Substitutions in an antibody Fv designed against ThiS

The target was the bacterial sulfur carrier protein ThiS.

Target sequence: MTVNGDPRDVPADCTVATVVAEAGVAPDERGVAVAVDGDVVPRSRWAATPLNPEARVEVLRATAGG

Starting design, with its heavy (HC) and light (LC) chains each numbered sequentially: VH: EVQLVESGPGLVQPSQSLSITCTVSGFSGKNYFDHWVRQSPGKGLEWLGVILMSEEKFYNAAFISRLSITKDNSKSQVFFKMNSLQPNDTAVYYCDRASFSKDNDEYWGQGTLVTVSA VL: DVLMTQSPLSLPVSLGDQASISCRSSQTVPYSGSIAFLEWYLQKPGQSPKLLIYKASNRFYGVPDRFSGSGSGTDFTLKISRVEAEDLGVYYCFQYNTNNFTFGGGTKLEIK

Computed backbone of the complex, before any changes:
């Protein structure tokens, strides 16, 4: 699995919410979008979206450089 | 070529609502977000709000009670609405789209002047 | 609320001079890793702003290498090693701090 281009191991029970938290996103932070393999995952589905070892995850802030 | 064009009313009466449409053409990116920014005459830039590609949005706390940002992807348009305008809301209003796919692109409209009469 | 204070407000220079513009935040600007969510924009007369620097020190696409950004925490600096006529205008810093985007007040770079 990659997160913003960096290789990551996939722990047990890894979801989009797990990756978002490990990327340093504050719990109440709103300016964040997530894509998995190029597809947007809405915030309401972060905790319910599992990640496999082949996933390409992008955690993007609404800033230049993402 | 990518273009953003703001279309607004020009002149607004006090306490009325402002609606501005940002029309985006020539843009092909997937991962983007749209900011709204204004600039008062003689003042600097002021950030108003952003809508993300997920359609999640958030606003400058000073404006949150009177600001609404929405979009229609089928028309490539972003909509800005602000209620209860006062003369100190006179400004040039900009939309700005940034893309962070491979290109790290950023595009601003030319801005639209909105004058709130006394 | 986060306040961004730029200094100086006006910076008169001769062409070829080095210029240095300061931006100070009232709160630590957060970031991923060691790089802050801080940007620099240039607005030339009659134009929309254009991005110069993102994440404190990264030059945006097409920005000449005479522009450099540095700083962390609350104190950030934009330097121009040799000012050219095309560099004249108003410079703004811009920060992101958990649901808060804030521009600095601007620094006008102008000819003596």
């Amino acid at each position: 699995m990659t997160v913003n281009g960096d290789p990551r191991d996939v722990p047990a029970d890894c979801t989009v919410a797990t990756v978002v938290a490990e990327a340093g996103v504050a719990p109440d932070e709103r300016g964040v979008a997530v894509a998995v393999d190029g597809d947007v995952v809405p915030r309401s589905r972060w905790a319910a979206t599992p990640l496999n070892p082949e996933a390409r995850v992008e955690v993007l802030r609404a800033t230049a450089g993402g | 070529e990518v273009q953003l064009v703001e279309s607004g009313p020009g002149l607004v009466q006090p306490s009325q609502s402002l609606s501005i449409t940002c029309t985006v053409s020539g843009f092909s990116g997937k991962n983007y977000f749209d900011h709204w920014v204004r600039q008062s005459p003689g003042k600097g830039l002021e950030w108003l709000g952003v809508i993300l590609m997920s359609e999640e949005k958030f606003y400058n706390a000073a404006f949150i009670s009177r600001l609404s940002i929405t979009k229609d992807n089928s028309k490539s348009q972003v909509f800005f609405k602000m209620n209860s305008l006062q003369p100190n809301d006179t400004a040039v209003y900009y939309c700005d789209r940034a893309s962070f796919s491979k290109d790290n692109d950023e595009y601003w409209g030319q801005g639209t002047l909105v004058t709130v009469s006394a | 609320d986060v306040l961004m204070t730029q200094s100086p407000l006006s910076l008169p220079v001769s062409l070829g001079d080095q210029a240095s513009i300061s931006c100070r935040s009232s709160q630590t600007v957060p970031y991923s890793g060691s790089i802050a969510f801080l940007e620099w924009y240039l607005q030339k007369p009659g134009q929309s702003p254009k991005l110069l620097i993102y994440k404190a020190s990264n030059r945006f696409y097409g920005v000449p290498d005479r522009f450099s950004g540095s700083g962390s925490g609350t104190d950030f600096t934009l330097k121009i090693s040799r000012v050219e006529a095309e560099d004249l205008g108003v410079y703004y810093c811009f920060q992101y701090n958990t649901n808060n985007f804030t521009f600095g007040g601007g620094t006008k770079l102008e000819i003596k």

All structures and binding outcomes here were predicted by computer, and none was measured.

The first trial put serine in place of HC Leu52, a CDR-H2 residue that lay against the target's Ala33. The variant was a far poorer predicted binder, and the starting sequence remained the working design. No reliable pose emerged, so the cause is uncertain, but a small polar side chain may have left a gap where leucine supported the loop and its aromatic neighbours.

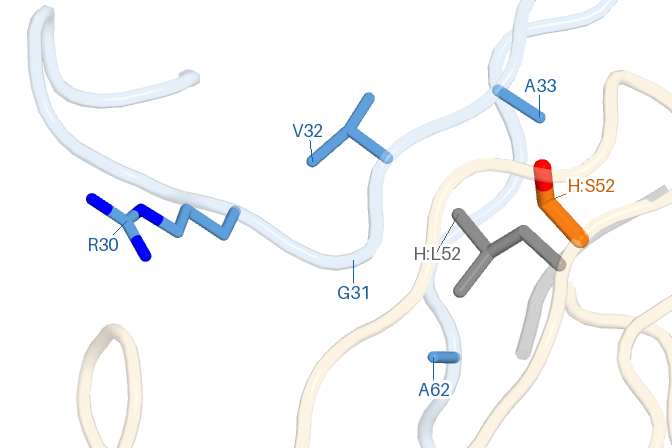
Serine in place of HC Leu52 near target Arg30 to Ala33 and Ala62, with the old side chain gray, the new one orange and the target's residues blue. The close-ups each come from a single predicted structure, whose polar contacts are dashed; the text goes by what most predictions agree on, which may be fewer bonds.

Trial 2 tested valine in place of HC Ala98 in CDR-H3, which had no consistent contact with the target. The substitution was predicted to be beneficial and entered the working design. Valine only grazed target Thr63 and Ala64, but its surroundings shifted. HC Asn31 gained a hydrogen bond to target Glu58, HC Phe33 exchanged target Thr63 for Ala33 and Leu60, and HC Leu52 moved off target Ala33. The added bulk probably helped by reseating the nearby loops.

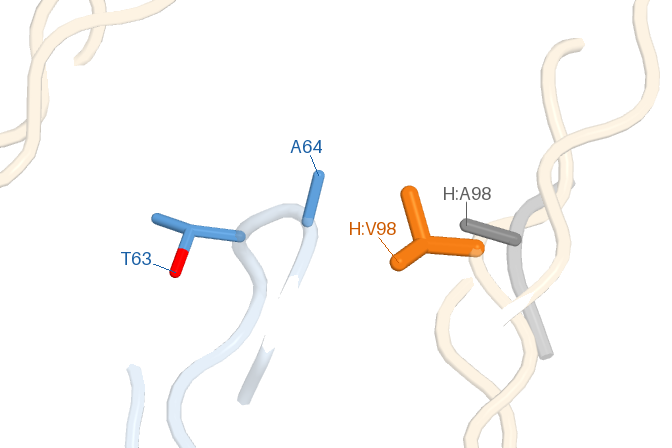
Valine in place of HC Ala98, with target Thr63 and Ala64.

Trial 3 placed glycine at HC Ser54, a CDR-H2 position that brushed target Val40. This was predicted to be neutral and was not kept. Glycine made the same marginal contact, suggesting that the serine hydroxyl contributed little.

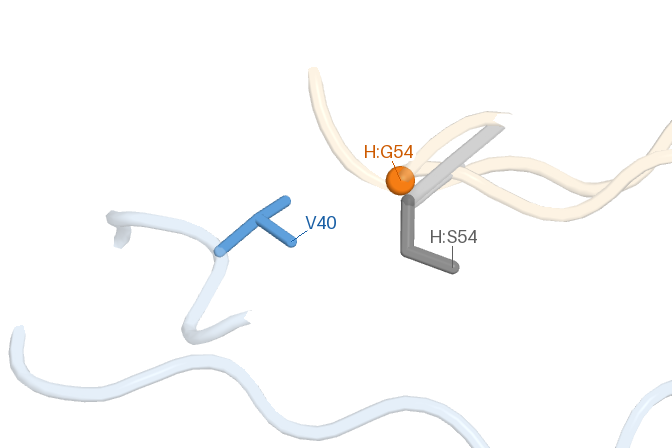
Glycine in place of HC Ser54, with target Val40.

In trial 4, alanine replaced HC Phe33, whose ring in CDR-H1 rested on target Ala33, Leu60, Arg61 and Ala62. The variant ranked lower and was dropped. Alanine reached only Ala62. HC Val98 and HC Phe100 picked up contacts along target Arg61 to Thr63, but these apparently could not replace a ring spanning the largely nonpolar surface of neighbouring strands.

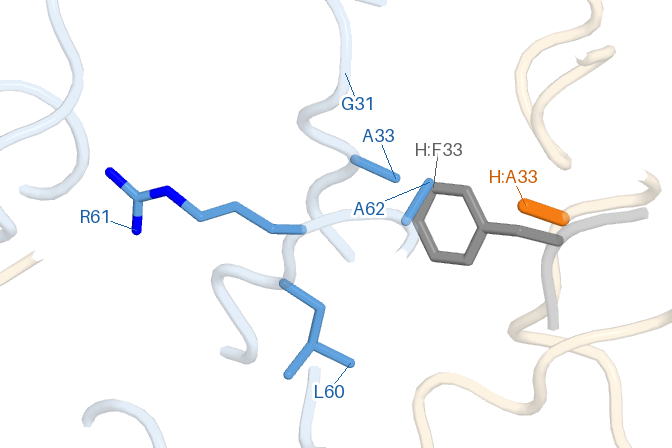
Alanine in place of HC Phe33, with target Gly31, Ala33 and Leu60 to Ala62.

Trial 5 introduced valine in place of LC Phe101, the CDR-L3 residue lying against target Ala62 and Thr63. It underperformed by a wide margin in silico and was discarded. The complex could not be modelled with confidence. Since valine is also hydrophobic, the ring's reach and shape probably mattered as well as its nonpolar character.

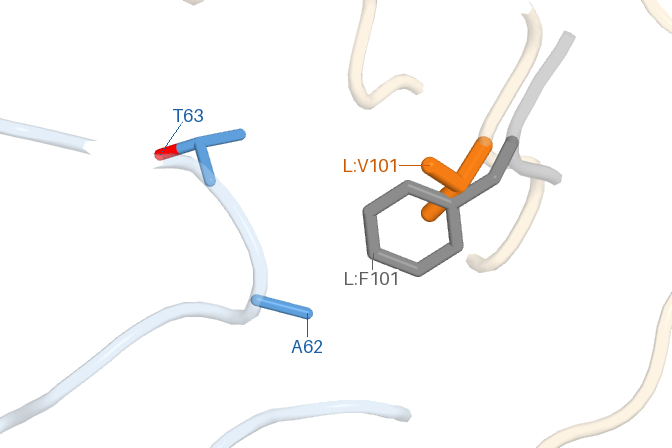
Valine in place of LC Phe101, with target Ala62 and Thr63.

Trial 6 tried serine in place of the same LC Phe101, the partner of target Ala62 and Thr63. This was predicted to be strongly deleterious, so phenylalanine stayed. Serine made no lasting contact. HC Val50 and LC Tyr96 closed on target Ala62, while LC Tyr96 lost target Glu29 and HC Glu56 lost its salt bridge to target Arg43. Removing the ring seems to have unsettled the interface well beyond its own site.

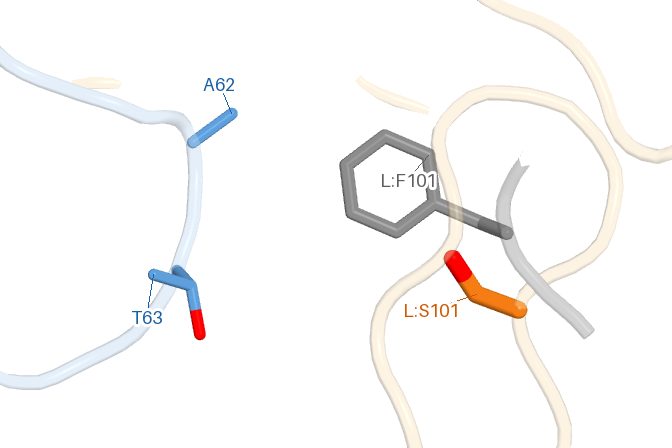
Serine in place of LC Phe101, with target Ala62 and Thr63.

Trial 7 combined valine in place of HC Phe100 with tryptophan in place of LC Tyr96. The CDR-H3 phenylalanine had touched target Leu60, Thr63, Gly65 and Gly66. The CDR-L3 tyrosine had contacted target Glu29, Gly31, Arg61 and Thr63, hydrogen bonding to Glu29 and the Gly31 backbone. The pair ranked far lower and was rejected. Valine retained only Leu60, and tryptophan kept most of the packing but neither hydrogen bond. Either the shorter side chain or the missing hydroxyl could have been responsible.

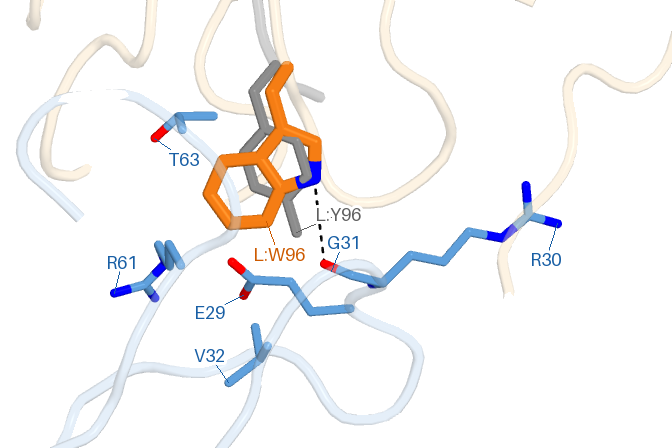
Tryptophan in place of LC Tyr96, with target Glu29 to Val32, Arg61 and Thr63.

Trial 8 put tyrosine in place of HC Asn31 and phenylalanine in place of LC Tyr31. The asparagine, in CDR-H1, had hydrogen bonded to target Glu58 and touched Leu60, whereas the CDR-L1 tyrosine had no regular partner on the target. The variant was a better predicted binder, and both substitutions were carried forward. HC Tyr31 gave up the hydrogen bond but spread over target Ala35, Glu58 and Leu60, and LC Phe31 still made no steady contact. Broader coverage of the strands is a plausible explanation, although neither substitution was tested alone.

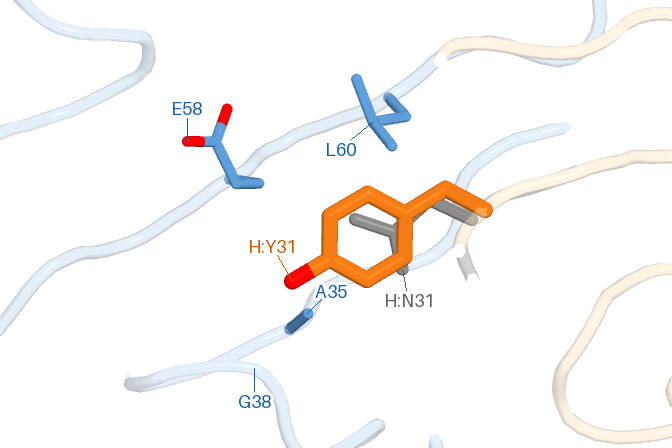
Tyrosine in place of HC Asn31, with target Ala35, Gly38, Glu58 and Leu60.

Trial 9 tested histidine in place of HC Phe100, which lay along target Leu60, Thr63, Gly65 and Gly66. It outperformed the working design in silico and was adopted. Histidine kept Leu60 and Gly66 and added hydrogen bonds to the backbone of target Arg61 and Thr63. LC Phe37 also gained target Thr63 and LC Leu51 gained Ala64, while LC Lys55 lost Gly65. The target's C-terminal tail has small side chains and an accessible backbone, which probably favors a flat ring that can also form hydrogen bonds.

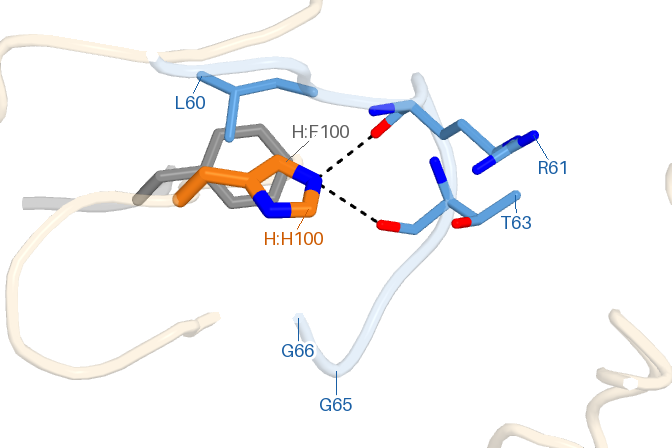
Histidine in place of HC Phe100, with target Leu60, Arg61, Thr63, Gly65 and Gly66.

Trial 10 paired aspartate in place of LC Phe31, which had no stable target contact, with tyrosine in place of LC Phe101, which met target Ala62 and Thr63. The combination was predicted to be deleterious and was set aside. Aspartate found no partner, and tyrosine held Thr63 but lost Ala62. HC Phe58 and LC Tyr96 also lost their packing and hydrogen bond, respectively, to target Gly31. The contacts pointed toward the tyrosine, though this trial could not separate the two.

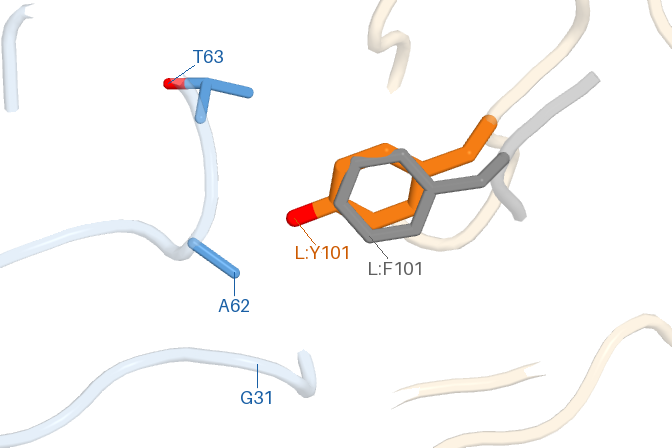
Tyrosine in place of LC Phe101, with target Gly31, Ala62 and Thr63.

Trial 11 introduced proline in place of HC Met53 and leucine in place of LC Phe37. The CDR-H2 methionine had touched target Val40 and Leu60, and the CDR-L1 phenylalanine target Arg61 and Thr63. The variant ranked about level with the working design, which was retained. Proline settled against target Ala33, leucine only skimmed Arg61 and Thr63, and HC Tyr31 gained target Val40 and a hydrogen bond to Glu58. Gains and losses may have cancelled.

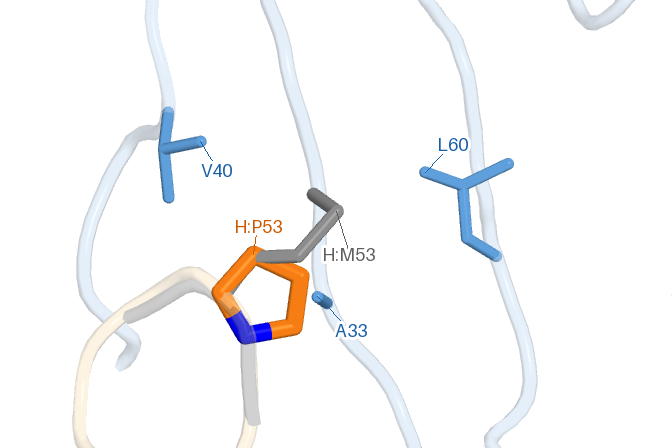
Proline in place of HC Met53, with target Ala33, Val40 and Leu60.

In trial 12, serine replaced LC Tyr96 and valine replaced LC Phe101. Between them, these rings had engaged target Glu29, Gly31 and Arg61 to Thr63. The result was a much poorer predicted binder and went no further. Serine scarcely reached Thr63 and valine had no steady contact, while target Arg30 lost its salt bridge to HC Glu56 and its backbone hydrogen bond with HC Lys57. Shrinking both rings probably loosened the hold on that loop. Valine alone had already been very costly, so the serine's share was unclear.

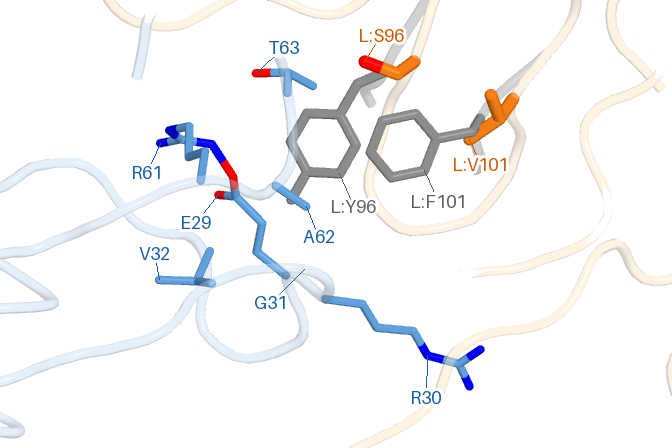
Serine in place of LC Tyr96 and valine in place of LC Phe101, with target Glu29 to Val32 and Arg61 to Thr63.

Trial 13 made a single substitution, tyrosine in place of LC Phe101, the ring against target Ala62 and Thr63. It ranked lower and was not adopted. As in trial 10, the Ala62 contact disappeared, along with the same neighbouring contacts to target Gly31, so the aspartate was not needed to explain that earlier loss. The site appears too snug, or too nonpolar, for an added hydroxyl.

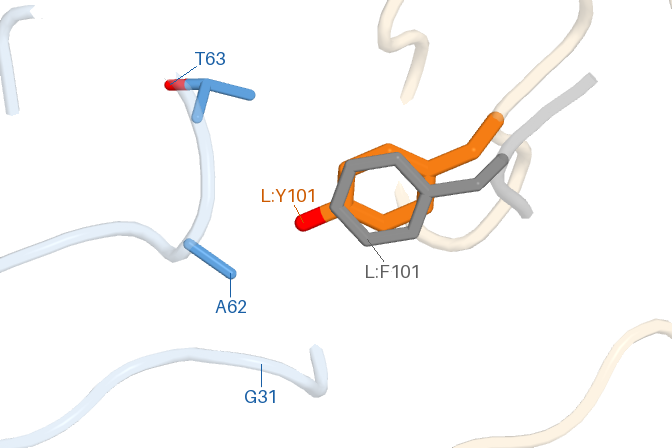
Tyrosine alone in place of LC Phe101, with target Gly31, Ala62 and Thr63.

Trial 14 put glutamate in place of HC Phe33 and valine in place of HC Leu52. The ring had covered target Ala33 and Leu60 to Ala62, while the leucine by now lay only loosely beside target Arg30 to Val32 and Ala62. The pair was predicted to be severely deleterious and was discarded. With no trustworthy pose, any explanation is tentative. A charge on that nonpolar patch would likely be costly, and shortening the leucine may have contributed.

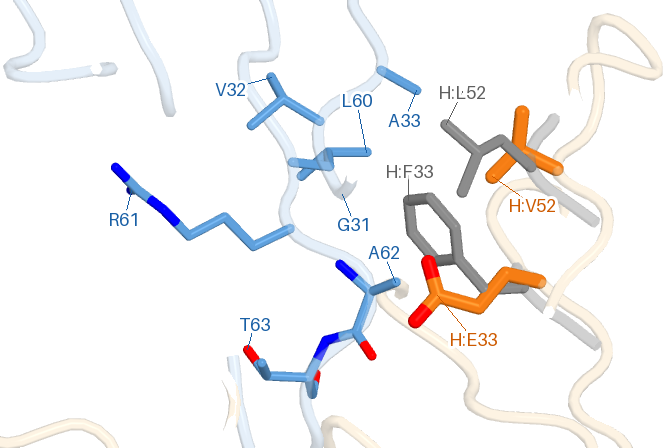
Glutamate in place of HC Phe33 and valine in place of HC Leu52, laid onto the earlier design's pose, with target Gly31 to Ala33 and Leu60 to Thr63.

Trial 15 combined asparagine in place of HC Phe58, a CDR-H2 residue against target Arg30 and Gly31, with tryptophan in place of LC Phe101, beside target Ala62 and Thr63. The variant underperformed in silico, leaving the working design unchanged. Asparagine kept only Arg30, and tryptophan touched Gly31 and Ala62 but not Thr63. HC Lys57 lost its hydrogen bond to target Arg30, and LC Tyr96 lost target Glu29. The larger ring may have displaced that loop, or asparagine may have supported it less well.

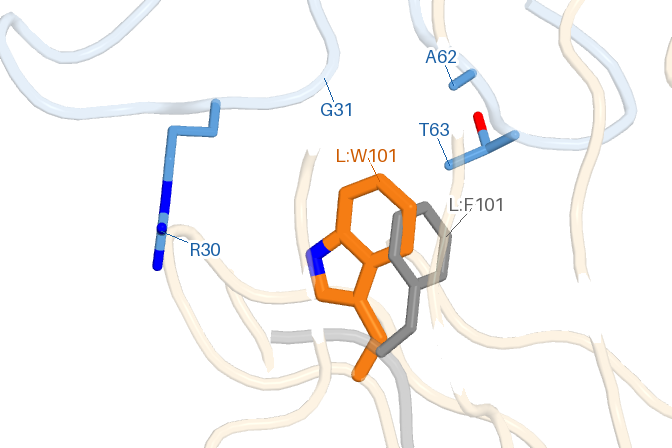
Tryptophan in place of LC Phe101, with target Arg30, Gly31, Ala62 and Thr63.

Trial 16 tested leucine in place of LC Ser32 and glycine in place of LC Tyr96. The CDR-L1 serine had brushed target Gly24 and Arg61, and the tyrosine had linked target Glu29 and Gly31 with Arg61 and Thr63. This variant ranked much lower and was dropped. Leucine just reached target Ala23 and glycine just reached Thr63, while target Arg30 lost its polar links to HC Glu56, HC Lys57 and LC Thr98. Removal of the tyrosine was the likelier cause, though it was not isolated.

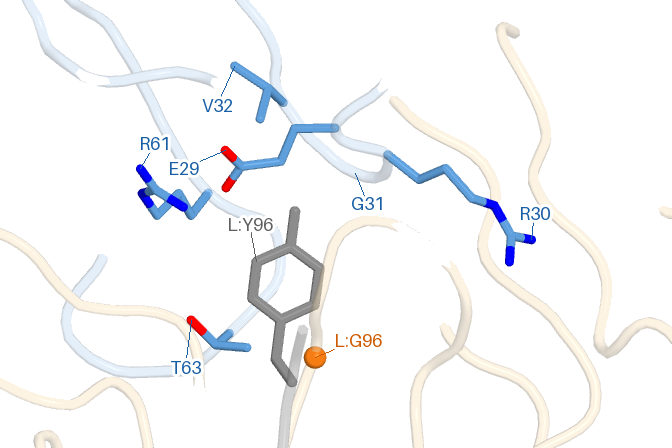
Glycine in place of LC Tyr96, with target Glu29 to Val32, Arg61 and Thr63.

Trial 17 placed lysine at LC Gly33, a CDR-L1 position without a steady target contact. The predicted effect was neutral, and glycine was retained. Lysine came near target Glu22 but formed no salt bridge, perhaps because a flexible side chain at the rim is well satisfied by water.

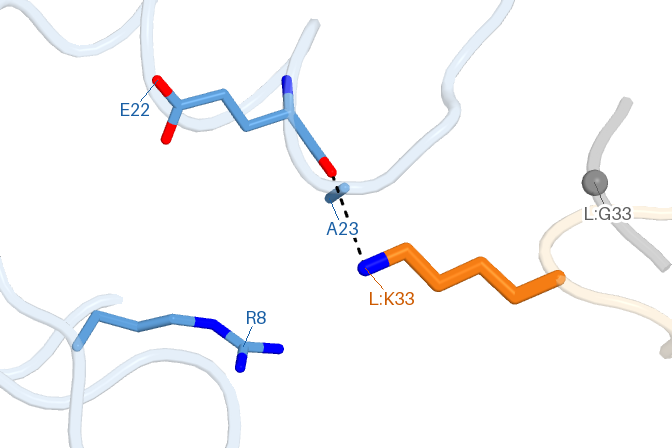
Lysine in place of LC Gly33, with target Arg8, Glu22 and Ala23.

Trial 18 introduced tyrosine in place of HC Met53, which touched target Val40 and Leu60, and glutamine in place of LC Tyr54, a framework residue lying against target Ala64 and Gly65. The variant was a far poorer predicted binder and was not kept. The new tyrosine preserved methionine's contacts and added packing and a backbone hydrogen bond at target Ala33, whereas glutamine hardly reached Ala64 and Gly65. Losing a flat surface beneath the tail may have outweighed those gains, but strain from the new tyrosine cannot be excluded.

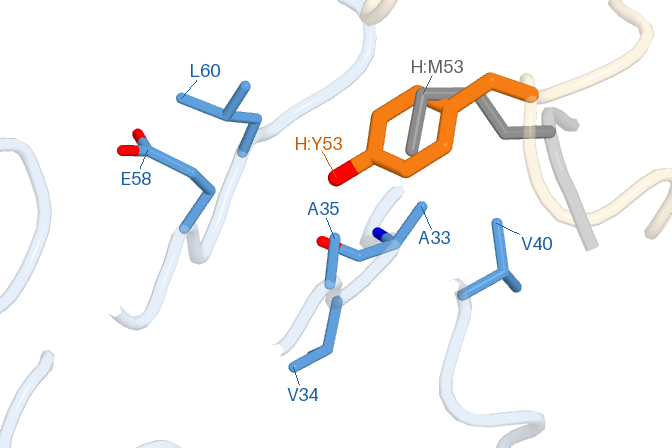
Tyrosine in place of HC Met53, with target Ala33 to Ala35, Val40, Glu58 and Leu60.

The best design overall came from trial 9 and carried HC Tyr31, HC Val98, HC His100 and LC Phe31. It ranked far higher than the starting design, and its interface was predicted with confidence.

Final design: VH: EVQLVESGPGLVQPSQSLSITCTVSGFSGKYYFDHWVRQSPGKGLEWLGVILMSEEKFYNAAFISRLSITKDNSKSQVFFKMNSLQPNDTAVYYCDRVSHSKDNDEYWGQGTLVTVSA VL: DVLMTQSPLSLPVSLGDQASISCRSSQTVPFSGSIAFLEWYLQKPGQSPKLLIYKASNRFYGVPDRFSGSGSGTDFTLKISRVEAEDLGVYYCFQYNTNNFTFGGGTKLEIK

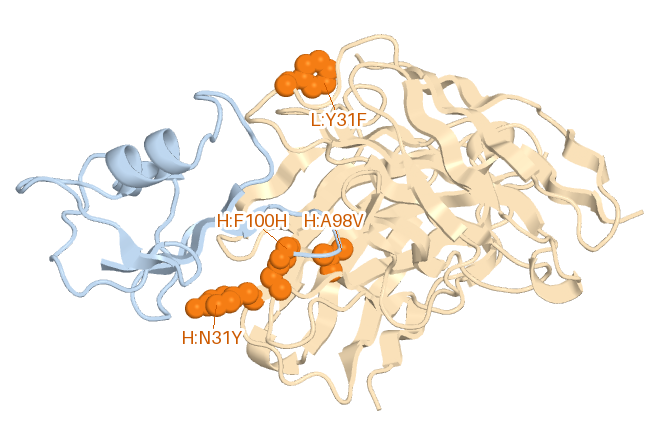
The whole final complex, with the target pale blue, the binder pale orange and the side chains that differ from the start as orange spheres.

The predictions favor a binder that holds the target's tail, from Arg61 to Gly66, with rings and backbone hydrogen bonds. LC Phe101 against target Ala62 and Thr63 was the clearest requirement, since smaller residues and even tyrosine fared worse. Histidine was preferred at HC position 100 and valine at HC position 98. HC His35 and LC Glu39 bonded to the tail's backbone but were never varied, and LC Tyr54 appears worth keeping beneath target Ala64 and Gly65.

On the strands around target Ala33, Ala35 and Leu60, the models favor broad aromatic cover from HC Phe33 and probably HC Tyr31, with leucine retained at HC position 52. At the loop from target Glu29 to Gly31, they favor the ring and hydroxyl of LC Tyr96, although every replacement there came with a second substitution. HC Phe58 also lay against that loop, and HC Glu56 paired with target Arg30 and Arg43.

The predictions argue against shrinking these central side chains, enlarging LC Phe101, or placing charge on the nonpolar strand surface. Peripheral substitutions at HC Ser54 and LC Gly33 made little difference to predicted binding.